# A minibinder against a Dickeya ASCH domain

A tryptophan on a loop, flanked by polar side chains, marks the binding site on this ASCH domain-containing protein from Dickeya. The binder is a helical miniprotein of 82 residues. Every structure and binding outcome here is computed rather than measured.

Target sequence: MKALSIRQSWAWLIVNGYKDIENRSWHTKYRGQVLIHAAATMPTPAEWREAMRVAQLAGAPAIPSFEMMDKGGIVGYATITGTCESSSSPWFFGPVGFMKLSG

Starting binder: MSLKELKKKFRIKPEDLKKEFPDMSEKELEALAGLVKQHALLSGLAGIKDEKEYAKKLKKIIKEAYKDLEEDKKEKKNDLNI

The predicted pose of the binder on its target:
Amino acid sequence: MKALSIRQSWAWLIVNGYKDIENRSWHTKYRGQVLIHAAATMPTPAEWREAMRVAQLAGAPAIPSFEMMDKGGIVGYATITGTCESSSSPWFFGPVGFMKLSG
Amino acid sequence: MSLKELKKKFRIKPEDLKKEFPDMSEKELEALAGLVKQHALLSGLAGIKDEKEYAKKLKKIIKEAYKDLEEDKKEKKNDLNI
């Protein structure tokens, strides 16, 4: 069973389809579904609000409150379709991007 | 403002971080710079006008990005297995 551990609020963006690239320092050969685990590291309420403003720029119509945030465990799934060392996606920061198509 | 335009405001290069982390490899510095930019985007750094507040927030961002890089290295060893 494969999983990626991602801090909130970034995990929320991935599983809801607003963030299409997850960045790592390494390439994986794995292709297929991964579980998304929300890392134990917690954003502050202010950090959550700023991330949700960015989510709205990315097209999110409904934003959960900080109190409703999933704070651990498996929060969804995504599919790794490839990896890249460059991308026009605003979510590519590098050096390697894991590309996904759905949450 | 678009996400692309907001992202362009953060010009953090591996060279800028090398002064703080002189023992990091070029690959590690590249990864750290990417993490710093992602944190800066999602924490609203570009909206902080006060220079002292900006510097304080950036210092915190670098610390958080460093923690993320260490977890990235551990995750590599497990190749996504849980």

Mutations always belong to the binder, and target residues are marked as such. Each design is built on the baseline, the best design so far.

## Helix 3 and its loop

Are lysine 27 to arginine, leucine 42 to isoleucine and glycine 47 to arginine together neutral for binding?

No, they are predicted to help, and become the baseline. Arg27 and Arg47 form salt bridges with target Glu85 and Glu50, respectively, from positions that lacked steady contacts. Ile42 keeps target Trp10 and Ala51 but loses target Leu13, Val54 and Trp91. The new charge pairs plausibly outweigh the lost packing, although Arg47 sits near the positive target Arg53.

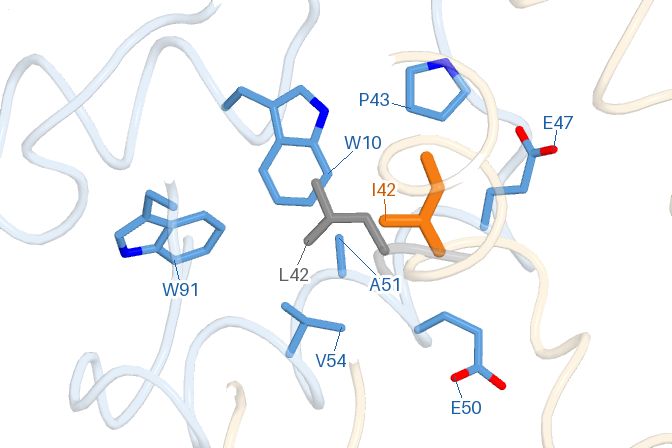
Leucine 42 (gray) to isoleucine (orange), with target residues including Trp10, Ala51 and Val54 in blue. Throughout, dashed lines are the polar contacts of just the one model drawn; a bond that most other predictions lack is treated as absent in the text.

## Helix 1, helix 4 and the tail

If the baseline acquires leucine 3 to tyrosine, arginine 47 to tyrosine and aspartate 79 to tyrosine, which way does binding move?

Sharply downward, the prediction says. In helix 1, Tyr3 gains other packing but leaves target Trp91. Tyr47 loses the salt bridge, and the tail's Tyr79 loses a hydrogen bond to target Thr28. Extra aromatic contact apparently cannot compensate.

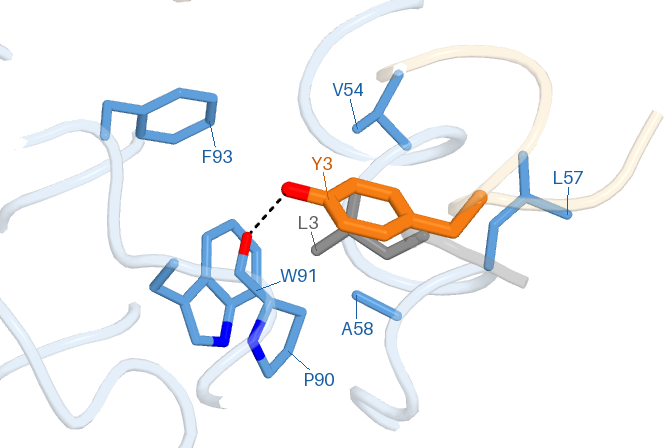
Leucine 3 to tyrosine, beside target Val54, Leu57, Pro90 and Trp91.

Do arginine 47 to glycine, aspartate 72 to tyrosine and aspartate 79 to serine gain or lose affinity?

They lose much predicted affinity, and no reliable pose emerges. In helix 4, Asp72 normally hydrogen-bonds to target Ser25 and Trp26, an arrangement a bulky ring may disrupt. Gly47 alone is an unlikely explanation, since the starting binder docks with it.

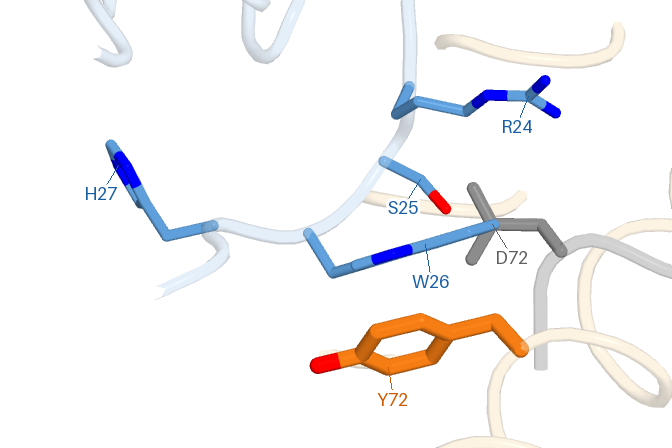
Aspartate 72 to tyrosine, with target Arg24, Ser25 and Trp26.

Would lysine 7 to tryptophan, arginine 27 to tyrosine and leucine 80 to tryptophan compromise the binder's hold?

Yes, the modelled hold weakens. Trp80 reaches additional target residues, Val34 and Ile80, but Trp7 loses a hydrogen bond to the backbone of target Phe92, and Tyr27 gives up target Glu85. These polar losses may outweigh the added packing.

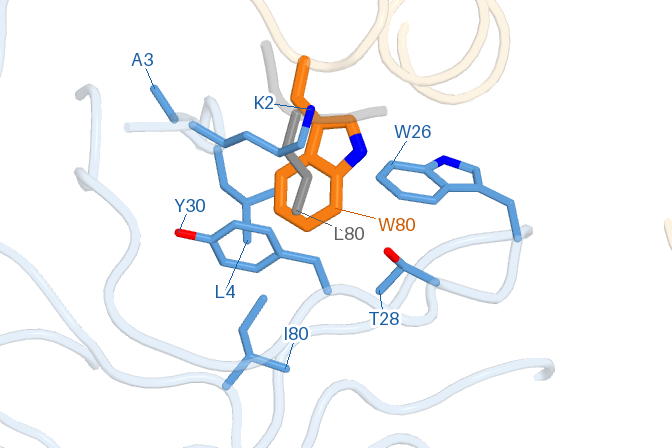
Leucine 80 to tryptophan, among target Leu4, Trp26 and Tyr30.

How does a design with leucine 3 to threonine, aspartate 79 to glutamate and asparagine 81 to alanine compare with the baseline?

It is predicted to bind more weakly. The smaller Thr3 loses target Trp91, while Glu79 and Ala81 drop hydrogen bonds to target Thr28 and Lys2, respectively. Both ends of the binder seem to loosen.

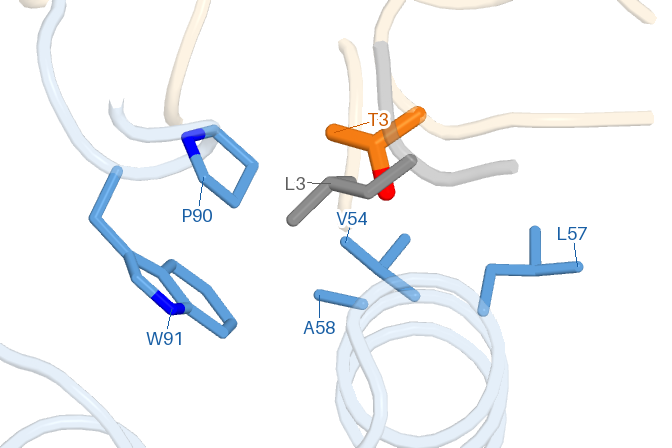
Leucine 3 to threonine, near target Pro90 and Trp91.

## The middle of the interface and its surroundings

Are histidine 39 to phenylalanine, glycine 44 to threonine and arginine 47 to glutamine neutral?

No, they are predicted to be very detrimental, leaving the binder's placement uncertain. Baseline His39 rests against target Arg7. Glutamine cannot keep the salt bridge to target Glu50, and threonine may strain the loop, but these explanations remain guesses.

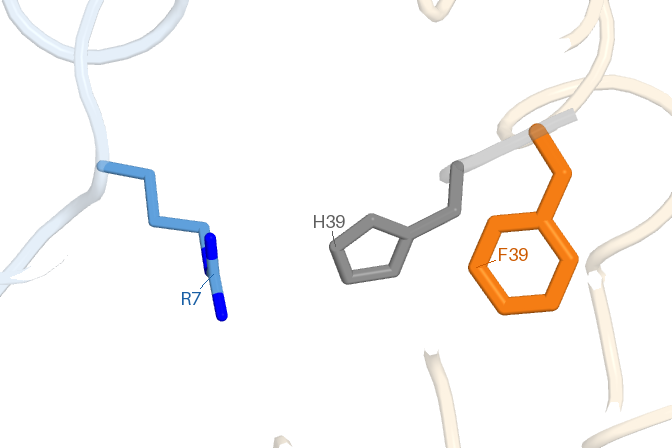
Histidine 39 to phenylalanine near target Arg7, with the variant laid onto the baseline pose.

Where does binding go with glycine 34 to serine, histidine 39 to tyrosine and glutamate 75 to threonine?

Far downward, by prediction. Glu75 pairs with target Arg24 and hydrogen-bonds to the backbone of target Ser5, whereas short, uncharged Thr75 does neither. Binder Asp72 also loses its bonds to target Ser25. Ser34 gains a backbone bond to target Gly94, apparently too little to offset the damaged network.

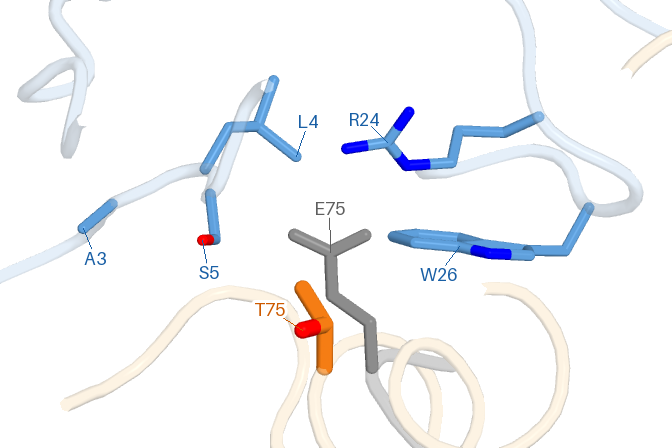
Glutamate 75 to threonine, with target Ser5, Arg24 and Trp26.

Is affinity gained or lost with leucine 17 to phenylalanine, arginine 47 to lysine and aspartate 50 to serine?

Predicted affinity falls, and the pose changes. Lys47 keeps the positive charge but not the pairing with target Glu50. Binder positions 17 and 50 have no steady contact before or after, so their contribution is unclear.

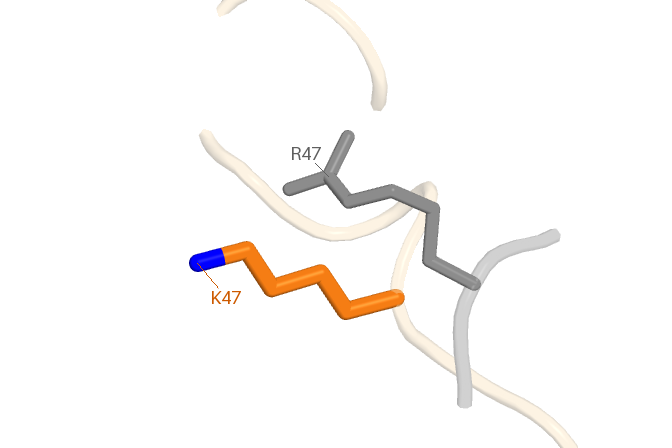
Arginine 47 to lysine, with the old binder laid onto the new pose and no target residue close enough to draw.

Would leucine 3 to methionine, histidine 39 to tyrosine and aspartate 68 to glutamate loosen the hold?

Yes, a looser hold is expected. Met3 retains leucine's partners and Tyr39 still meets target Arg7, but Glu68 loses aspartate's salt bridge and packing with that arginine. Keeping a charge does not guarantee keeping its contact.

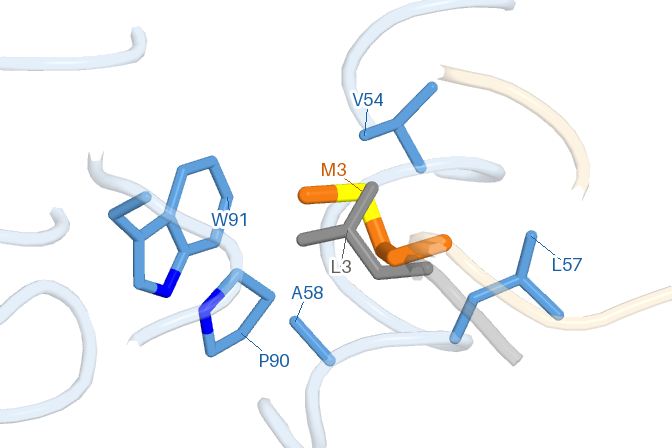
Leucine 3 to methionine, beside target Val54, Pro90 and Trp91.

How does the binder fare with glutamate 30 to arginine, lysine 37 to glutamine and aspartate 68 to tryptophan?

Its computed binding is weaker. Arg30 and Gln37 preserve their packing partners. Trp68 lies against target Arg7, which loses its salt bridges to both binder positions 64 and 68. Depriving that arginine of acidic partners may be the cost.

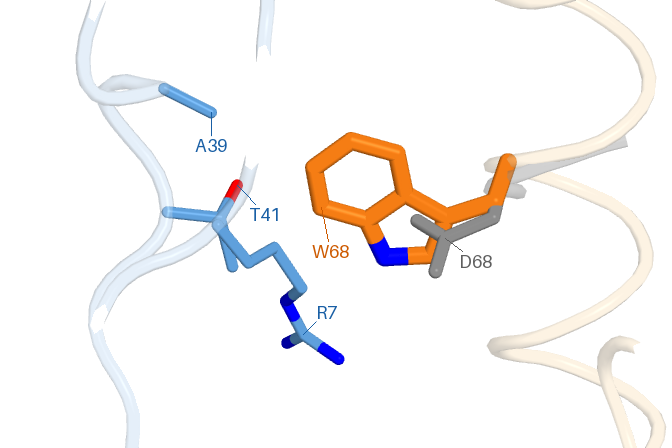
Aspartate 68 to tryptophan, with target Arg7, Ala39 and Thr41.

## The target's aromatic loops

Are leucine 3 to valine, lysine 7 to leucine and isoleucine 42 to serine neutral?

No, they are predicted to be detrimental. Val3 loses target Trp91, Ser42 loses target Ala51, and the Leu7 side chain cannot hydrogen-bond to the backbone of target Pro90 and Phe92. Both packing and polar anchoring probably suffer.

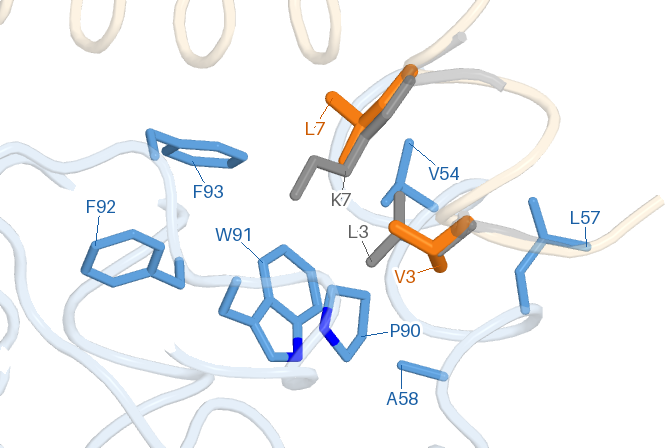
Leucine 3 to valine and lysine 7 to leucine, beside target Pro90, Trp91, Phe92 and Phe93.

Which way would glutamate 30 to leucine, aspartate 72 to tyrosine and glutamate 75 to glycine move binding?

Steeply downward in the prediction, with no trustworthy pose. Both acids that engage target Arg24, Ser25 and Trp26 are gone, and glycine may also destabilize helix 4.

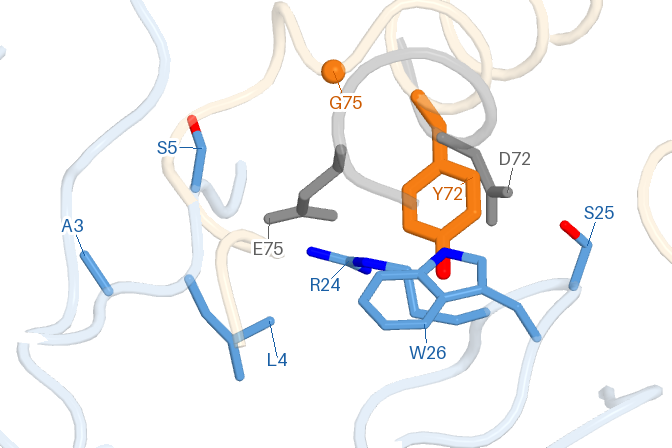
Aspartate 72 to tyrosine and glutamate 75 to glycine, laid onto the baseline pose near target Arg24, Ser25 and Trp26.

Do leucine 6 to methionine, aspartate 72 to arginine and glutamate 75 to isoleucine raise or lower affinity?

They lower predicted affinity. Arg72 finds target Glu22 but abandons target Ser25 and Trp26 and approaches the positive target Arg24, with which Ile75 cannot pair. Met6 remains marginal. The new salt bridge seems an incomplete substitute for the old network.

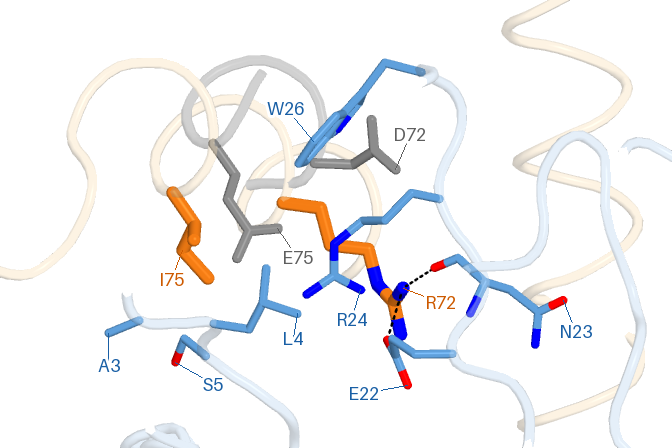
Aspartate 72 to arginine and glutamate 75 to isoleucine, with target Glu22, Arg24 and Trp26.

Would leucine 3 to alanine, lysine 76 to asparagine and leucine 80 to asparagine compromise the hold?

Yes, according to the prediction. Asn76 still touches target Trp26, but Ala3 loses target Trp91. Leu80 nestles among target Leu4, Trp26 and Tyr30, whereas Asn80 makes no lasting contact, probably because a polar amide suits that hydrophobic pocket poorly.

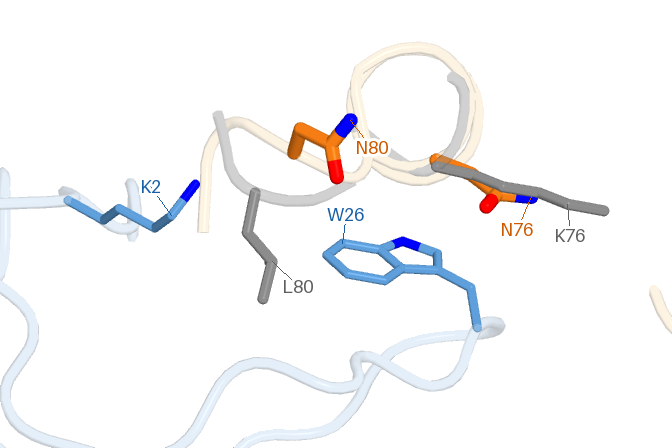
Leucine 80 to asparagine and lysine 76 to asparagine near target Lys2 and Trp26, with the old binder laid onto the new pose.

## Polar positions along the helices and tail

How does a design with lysine 4 to asparagine, glutamate 30 to glutamine and aspartate 68 to methionine bind?

More tightly, by prediction, and it becomes the baseline. Asn4 and Gln30 keep their packing against target Pro90 and Pro95, though Asn4 loses a backbone bond to target Ser88. Met68 lies against target Arg7 while binder Glu71 takes up a salt bridge to it. That division of labor may help, but no mutation is tested alone.

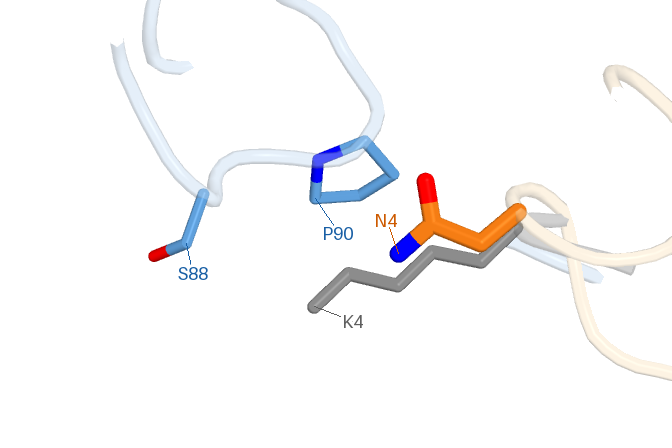
Lysine 4 to asparagine, beside target Ser88 and Pro90.

Are leucine 35 to phenylalanine, serine 43 to methionine and aspartate 79 to glycine neutral?

No, predicted binding falls below the new baseline. Phe35 only grazes the target and Met43 meets target Glu47. Gly79 loses the bond to target Thr28, and binder Ile82 loses its backbone pairing with target Met1, suggesting a looser tail.

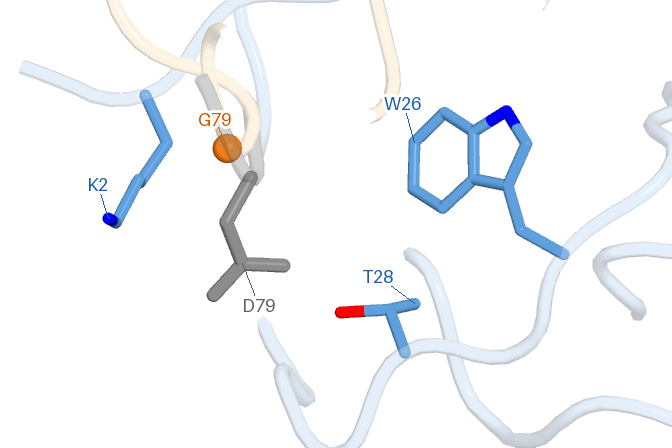
Aspartate 79 to glycine, with target Lys2, Trp26 and Thr28.

## The whole interface

The best design carries lysine 4 to asparagine, lysine 27 to arginine, glutamate 30 to glutamine, leucine 42 to isoleucine, glycine 47 to arginine and aspartate 68 to methionine. Its interface is confidently modelled, and its predicted binding is far better than the starting binder's.

Final sequence: MSLNELKKKFRIKPEDLKKEFPDMSERELQALAGLVKQHALISGLARIKDEKEYAKKLKKIIKEAYKMLEEDKKEKKNDLNI

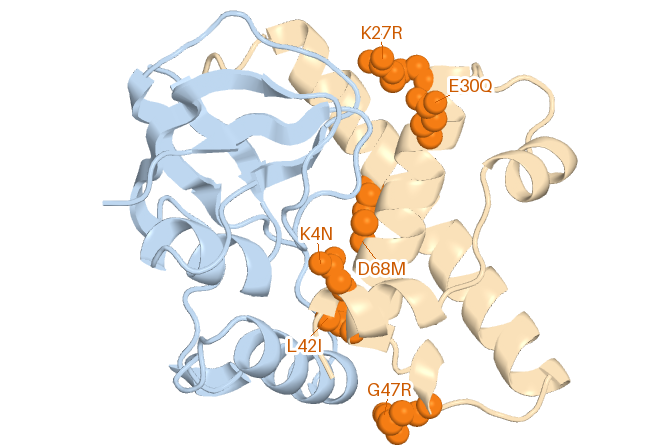
The final complex, with the target pale blue, the binder pale orange and side chains that differ from the start as orange spheres.

Because mutations come in groups, preferences at single positions are inferences. The predictions favor binder acids at 72 and 75 facing target Arg24, Ser25 and Trp26, and a tail with Asp79 bonded to target Thr28 and Leu80 in the hydrophobic pocket. They favor binder Leu3 and Lys7 against the target's Pro90 loop, a hydrophobic residue at 42 against target Trp10, and arginines at 27 and 47 reaching target Glu85 and Glu50. Target Arg7 appears best served by binder Met68 alongside Glu64 and Glu71.

The predictions disfavor trading these polar contacts for aromatic bulk, shrinking binder Leu3, making binder positions 42 or 80 polar, and assuming that side chains of the same charge are interchangeable.